# Substitutions in a helical minibinder against a GIY-YIG nuclease

The target was a GIY-YIG nuclease family protein from the Terrabacteria group, possibly a single domain of it: MKGRVRGMEELLEKVNKLPEEPGVYLFKDDAGQVLYVGKAVSLRHRVRSYFQGSQSPKVLALLEKARDLAYIVTANEVEALVLEANLIKQHRPRYNVVLKDDKTYPY

The starting binder was a 64-residue minibinder: SPHYTPEQKAALIEQLKQFNDEWHADSMEYYRAQGASEEQLEEARQAFRKYRADRIAKARRILQ

Here is the predicted structure of the unmutated complex.
């Protein structure tokens, strides 16, 4: 009951406190599993954009499951690119895919 | 631009290549195990190639 609301409130609080710095962000579910890893020139601008405007079906599915956010500030965008790639390799996040919306995507 | 020596720039690009190549190889293995068709596997290879090229080009542009 309150646990579900608390998880969403924690996510929104973290989004609102993001710095305007380059880095990597990780969307997590309520069990702490990494759902998606992304890179940003500005963490605040990039992550807030997920909650604005209309979103693709894949992004909507991600946001439906996301309950927590972690981030790592980097010194610059190239370090963010390298860190993003390493984290994708390590976590194999369900929503980091290169194929478009078709039946080959593992959900 | 970042204050890197030429050796440091090359190492960053190599790390980016290595991590992407590992992700690509593991993903192709996973898709094949899930029963992906040859057409789907070829689409994935092309998508990975494009993704990798875009990331490397971006990194090089930043490091100039």
């Amino acid at each position: 009951m309150k646990g579900r609301v608390r998880g969403m409130e924690e996510l929104l609080e973290k989004v609102n406190k993001l710095p305007e710095e380059p880095g990597v962000y990780l969307f997590k579910d309520d069990a702490g599993q990494v759902l998606y890893v992304g890179k940003a020139v500005s963490l605040r601008h990039r992550v807030r954009s997920y909650f604005q405007g209309s979103q693709s079906p894949k992004v909507l599915a991600l946001l439906e499951k996301a309950r927590d956010l972690a981030y790592i500030v980097t010194a610059n965008e190239v370090e963010a690119l390298v860190l993003e790639a390493n984290l994708i390799k390590q976590h194999r996040p369900r929503y980091n895919v290169v194929l478009k919306d078709d039946k080959t995507y593992p959900y | 631009s970042p204050h890197y020596t030429p050796e440091q720039k090359a190492a960053l690009i190599e790390q980016l290549k290595q991590f992407n190549d590992e992700w690509h190889a593991d993903s192709m293995e996973y898709y094949r195990a899930q029963g992906a068709s040859e057409e789907q596997l070829e689409e994935a290879r092309q998508a990975f190639r494009k993704y990798r090229a875009d990331r490397i080009a971006k990194a090089r542009r930043i490091l100039q």

The site centred on a helical stretch of the target, where V78, L81, V82, A85 and I88 formed a hydrophobic strip that continued onto loop residue V98. Around it lay the target's acidic E77, E79 and E84 and basic K39, K89 and R92.

The binder covered this strip with two helices. Helix 1 laid L16, F19 and W23 along it, while E22 and D26 paired with target K89 and R92. Helix 2 gathered A47, F48 and Y51 around target V98, paired R55 and K58 with target E84 and E77, and rested I62 and L63 on target V78.

Every structure and binding effect described here was computed, not measured. Each mutant was made from and compared with the reference, the best design up to that point.

## 1. L16F, Y30F and L63T

Incorporating L16F, Y30F and L63T was predicted to reduce affinity sharply. In the starting binder, L16 and L63 lay against target V82 and V78, and Y30 only grazed target P106. The mutant could not be placed reliably on the target, so there were no new contacts to read. A rigid ring at 16 may have crowded the interface, or threonine at 63 may have covered the valine poorly.

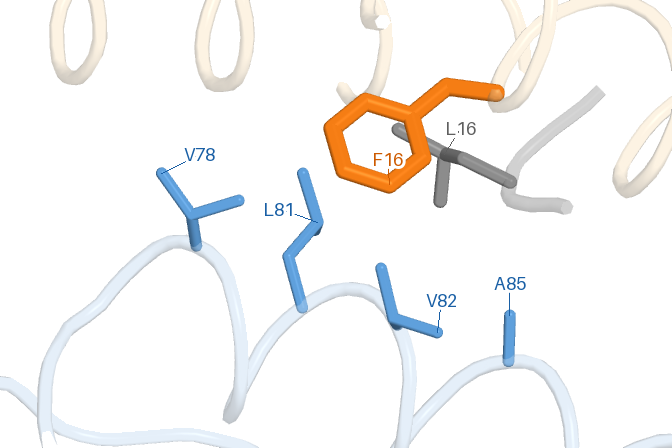
Binder L16F near target V78, L81, V82 and A85, with the old side chain gray, the new one orange and target residues blue. Dashes in these pictures mark polar contacts in a single prediction; some don't hold up in repeat predictions, and the text doesn't count them.

## 2. F19A, R49E and A59L

As a result of F19A, R49E and A59L, predicted affinity rose. Binder A19 kept the phenylalanine's contacts with target A85 and N86 but gave up V82 and K89. Binder L59 packed against target V78 and L81, which the alanine had hardly reached, while position 49 stayed out of contact.

Binder Y4 and L12 also settled on target V78, and L16 moved from target V82 to L81, although Y4 lost its hydrogen bond to target E79. Shifting bulk from 19 to 59 plausibly seated the helices better on the hydrophobic strip. All three substitutions were carried forward in the new reference.

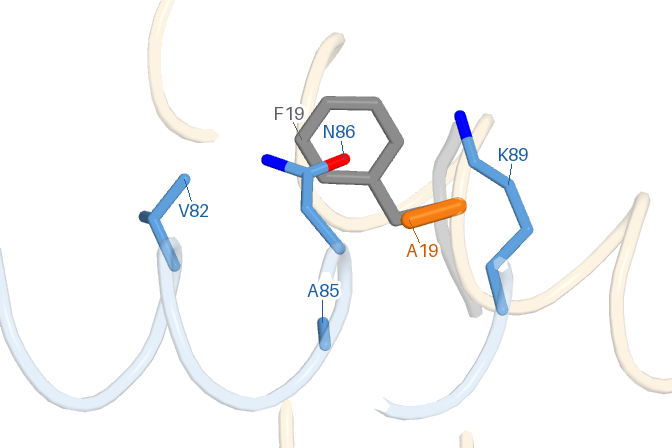
Binder F19A beside target V82, A85, N86 and K89.

## 3. L16I, F48Y and I62M

Bearing L16I, F48Y and I62M, the binder was predicted to bind less strongly. Its I16 added target V82 to the existing L81 contact, and M62 lay on target E77 and V78 as the isoleucine had. Binder Y48, however, largely left target V98, and L12 came off target V78. Those lost hydrophobic contacts may have outweighed the gain, and the reference was kept.

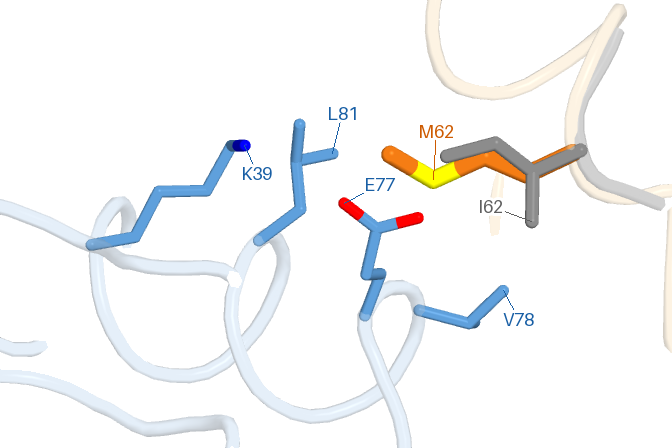
Binder I62M with target K39, E77, V78 and L81.

## 4. Q34F, R55N and L59N

With Q34F, R55N and L59N, the modelled binder held the target far less firmly. Asparagine at 55 lost the arginine's salt bridge to target E84, and asparagine at 59 kept target L81 but released V78. Binder position 34 exchanged target Y107 for P106, and W23 slipped off target V98. Removing a charge pair while putting an amide on a hydrophobic surface was probably costly. None of the three was retained.

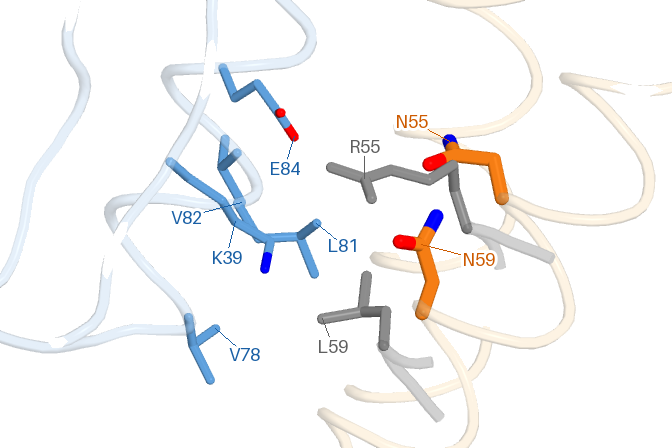
Binder L59N and R55N facing target K39, V78, L81, V82 and E84.

## 5. D26G and Y30E

On this prediction, D26G and Y30E made binding stronger. In the reference, binder D26 leaned on target R92, and Y30 only brushed target R92 and Y107. Glycine nearly vacated the contact at 26, while E30, a helical turn along, formed a salt bridge with the arginine. The benefit could have come from that pairing or from removing the old side chains. This mutant became the reference.

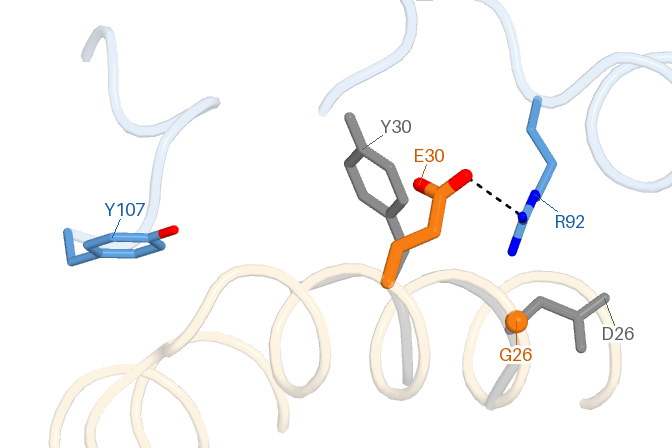
Binder D26G and Y30E near target R92 and Y107.

## 6. L16M and K58L

With L16M and K58L, the predicted grip was about the same. Binder M16 extended beyond target L81 to V82 and A85. Binder L58 stayed on target L81 but lost both the lysine's salt bridge to target E77 and its like-charge approach to target K39. Extra packing and reduced repulsion may have offset the missing bridge. The reference did not change.

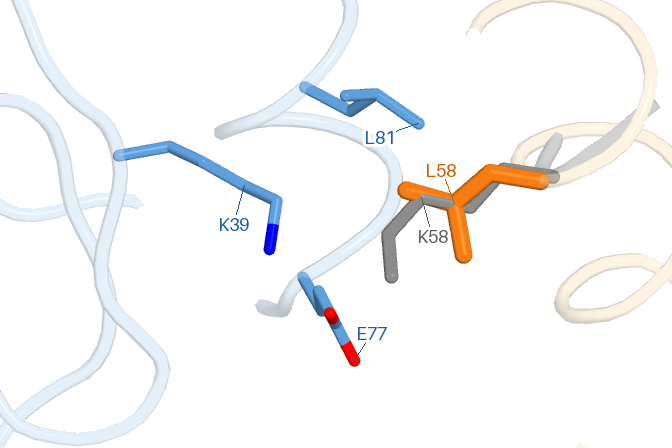
Binder K58L beside target K39, E77 and L81.

## 7. A19N, G26D and E30Y

Incorporating A19N, G26D and E30Y greatly reduced the computed affinity. Binder N19 kept target A85 and traded N86 for packing and a hydrogen bond with target K89, which binder W23 no longer touched. The restored D26 took over the salt bridge to target R92, and Y30 lay on target Y107. Undoing the changes of mutant 5 probably contributed, so the asparagine's own effect remained unclear. The mutant was dropped.

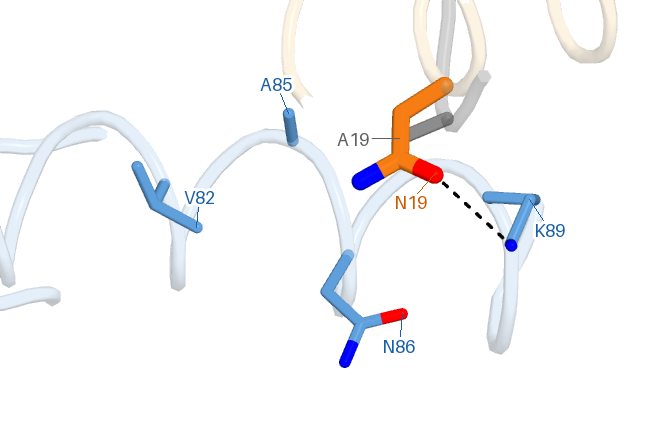
Binder A19N with target V82, A85, N86 and K89.

## 8. N20L, G26D and E30Y

As a result of N20L, G26D and E30Y, much predicted affinity was lost. Binder L20 packed on target A85, which the asparagine had only skimmed. D26 again replaced E30 as the partner of target R92, and Y30 scarcely reached target Y107. The contacts did not explain so large a loss, though the reversions shared with mutant 7 were the natural suspects. The reference kept N20, G26 and E30.

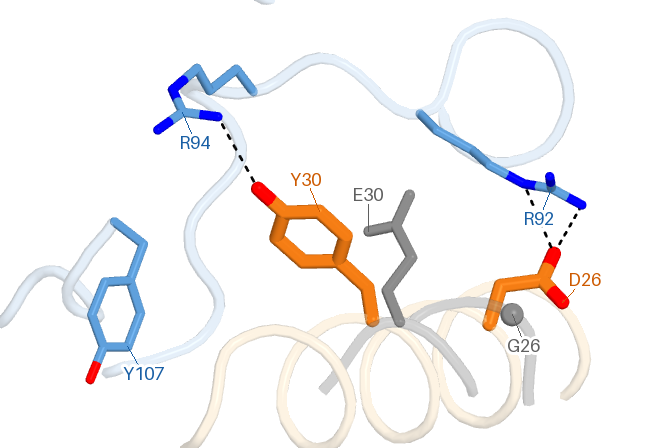
Binder G26D and E30Y near target R92, R94 and Y107.

## 9. L12I and I62Y

Bearing L12I and I62Y, the binder was expected to bind with much the same strength. Its I12 covered target V78 as leucine had. Binder Y62 preserved the packing on target E77 and V78, reached L81 and hydrogen-bonded to target K39. There appeared to be room for a ring here, but the added contacts brought no clear gain, and neither substitution was adopted.

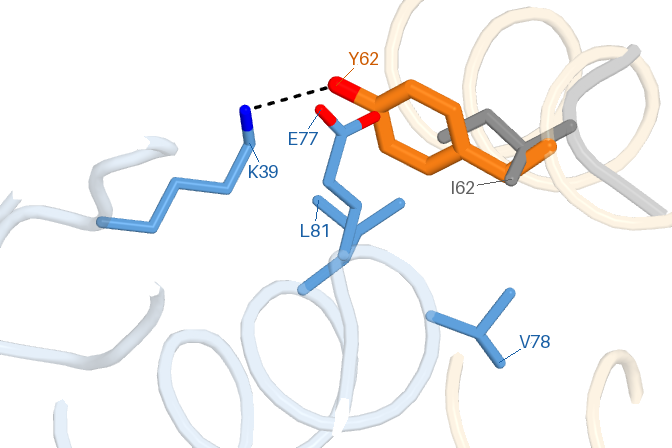
Binder I62Y with target K39, E77, V78 and L81.

## 10. A36P, F48L and R55D

With A36P, F48L and R55D, the binder held the target much less firmly in the prediction. D55 put a negative charge beside target E84, where arginine had made a salt bridge. The smaller L48 kept little of the phenylalanine's contact with target V98, which binder W23 also left. Binder loop position 36 made no lasting contact in either form. Repulsion and poorer packing were both likely contributors, and the reference stood.

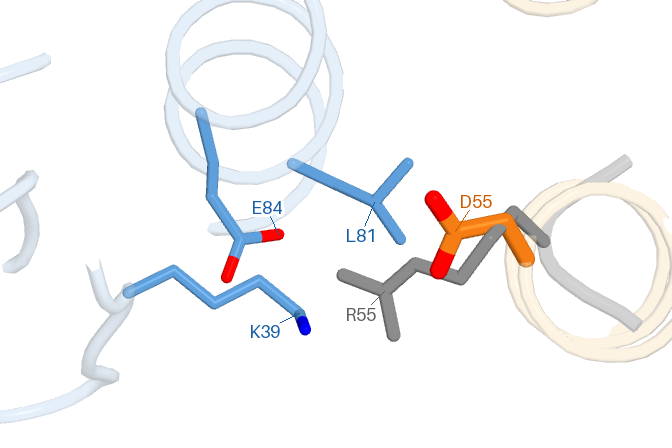
Binder R55D facing target K39, L81 and E84.

## 11. E22D and F48Y

On this prediction, E22D and F48Y made binding weaker. Binder D22 retained the packing and salt bridge with target K89, and Y48 still lay on target V98, so the contacts offered no clear cause. F48Y had also been present in mutant 3, hinting that a hydroxyl was unwelcome in this hydrophobic cluster. Both substitutions were discarded.

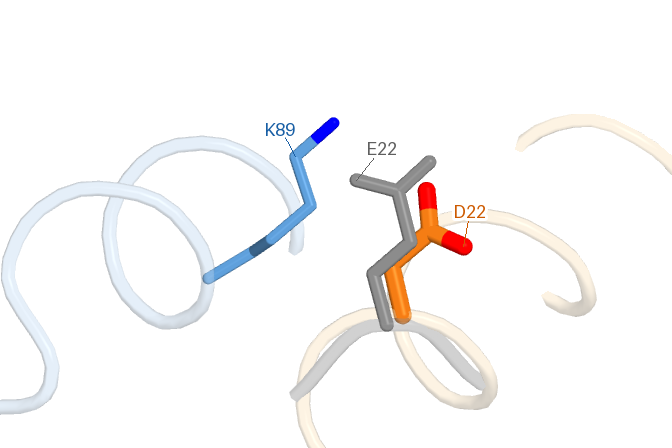
Binder E22D beside target K89.

## 12. E22P and E43I

With E22P and E43I, the modelled binder gripped the target far worse. Its P22 still touched target K89 but had no charge to pair with it, and position 43 remained only marginally in contact with target L99. Binder W23 lost target K89 and V98, and Y4 lost its hydrogen bond to target N76. Proline lacks the backbone NH that a helix needs, so distortion of helix 1 could explain such scattered changes. The mutant was set aside.

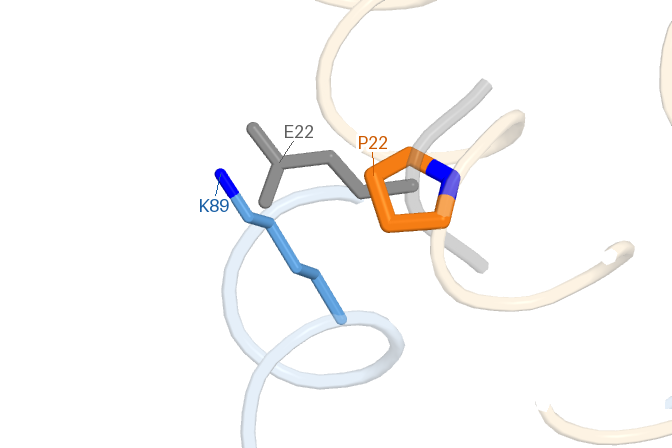
Binder E22P beside target K89.

## 13. Q15L, Q34Y and L63Y

Incorporating Q15L, Q34Y and L63Y lowered predicted affinity. Binder Y34 packed on target T104 and P106, which glutamine had only grazed, but L15 lost faint contacts with target V82 and N86, and Y63 mostly withdrew from target V78. New polar contacts formed with target K100 and D101, while binder W23 left target V98. Gains at the periphery apparently did not repay losses on the hydrophobic strip, and the reference remained.

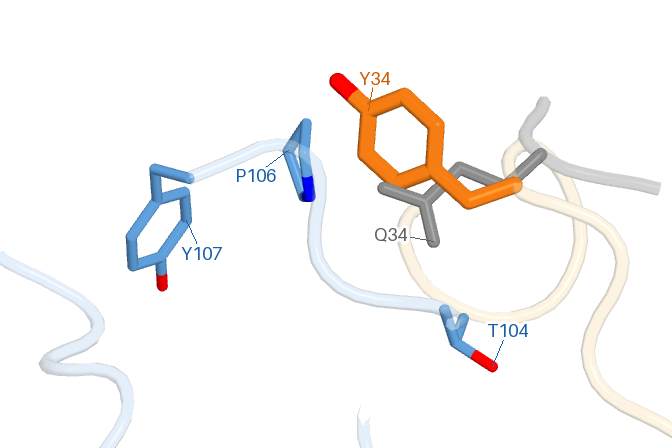
Binder Q34Y near target T104, P106 and Y107.

## 14. S27Y, A36P and L63K

As a result of S27Y, A36P and L63K, computed affinity fell. Binder Y27 hydrogen-bonded to target D102, where serine had made no lasting contact, and P36 stayed clear of the target. Binder K63 abandoned the leucine's place on target V78, and L16 came off target L81. A charged side chain was probably a poor replacement for leucine beside a valine. Nothing was carried forward.

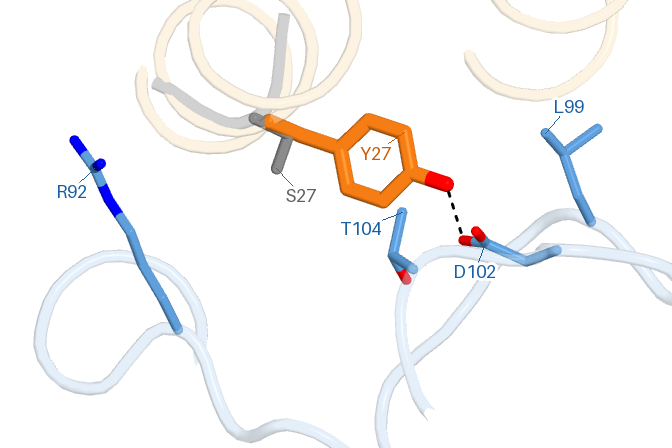
Binder S27Y with target R92, L99, D102 and T104.

## 15. E22V and E30R

Bearing E22V and E30R, the binder bound with essentially unchanged predicted strength. Its V22 still packed on target K89 and R30 just brushed target R92, but the salt bridges were gone. Binder A44 gained a contact with target L99. Unless that packing compensated, these bridges were worth little, which suggested that mutant 5 owed more to losing D26 or Y30 than to gaining a glutamate. The reference was retained.

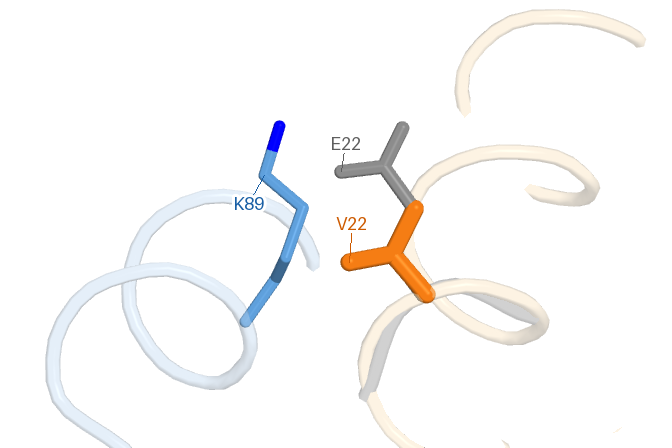
Binder E22V beside target K89.

## 16. Y4E, L12Y and F48A

With Y4E, L12Y and F48A, the binder was predicted to hold the target less firmly. Its E4 lost the tyrosine's hydrogen bond to target N76 and its packing on V78, although Y12 stayed on that valine as leucine had. Binder A48 could hardly reach target V98. Stripping an aromatic ring from each end of the interface was a plausible cause, and the mutant was not kept.

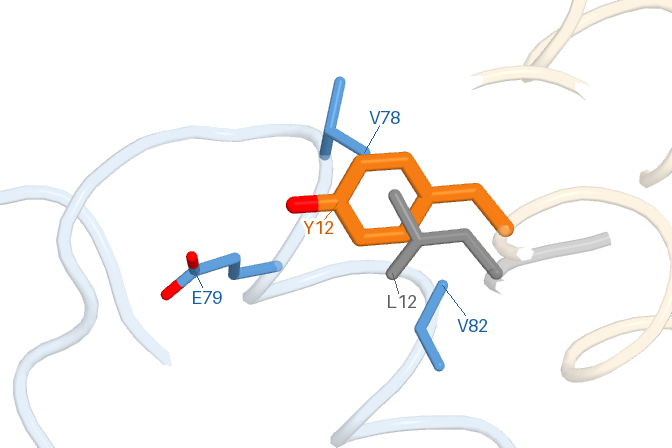
Binder L12Y near target V78, E79 and V82.

## 17. A36P and Q40E

On this prediction, A36P and Q40E made no appreciable difference to binding. Neither binder position contacted the target consistently before or after. Proline thus seemed tolerated in the loop between the helices, making it an unlikely cause of the losses in mutants 10 and 14. The reference was unchanged.

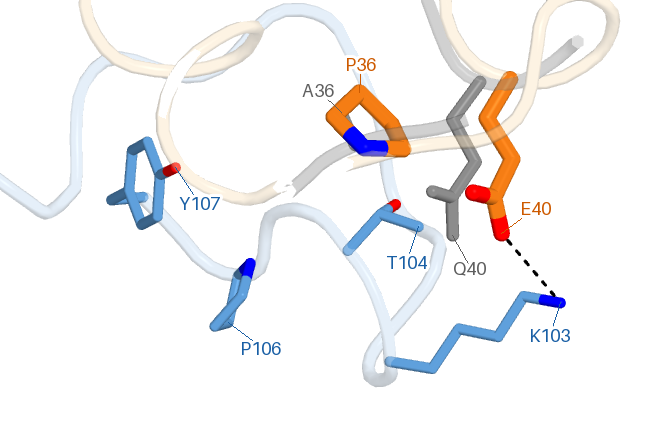
Binder Q40E and A36P with target K103, T104, P106 and Y107.

## What the target wanted from a binder

The best design was mutant 5, which carried F19A, D26G, Y30E, R49E and A59L, had a confidently modelled interface and was predicted to bind better than the start: SPHYTPEQKAALIEQLKQANDEWHAGSMEEYRAQGASEEQLEEARQAFEKYRADRIAKLRRILQ

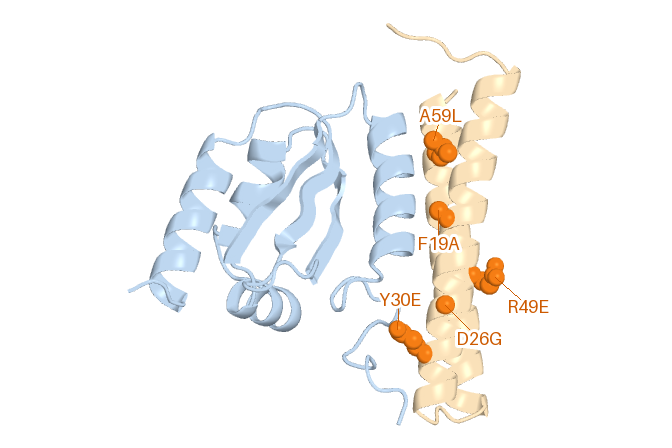
The final complex, with the target pale blue, the binder pale orange and side chains that differ from the start as orange spheres.

The predictions favored hydrophobic cover at both ends of the site, although substitutions always came in groups and individual roles remained inferences. Binder Y4, L12, L59, I62 and L63 surrounded target V78, with L16 on target L81 and a small A19 over target A85. Binder W23, A47, F48 and Y51 enclosed target V98. Isoleucine at 12, methionine at 16 and tyrosine at 62 appeared tolerable, whereas every mutant that replaced F48 or L63, or pulled W23 off target V98, was predicted to bind worse.

Among the charges, the predictions most favored binder R55 opposite target E84, while the salt bridges from binder E22, E30 and K58 looked replaceable. Near target R92, they preferred G26 with E30 to the original aspartate and tyrosine. They argued against an acid at 55, polar side chains at 59 or 63, proline within helix 1, and peripheral contacts gained at the expense of packing on target V78 and V98.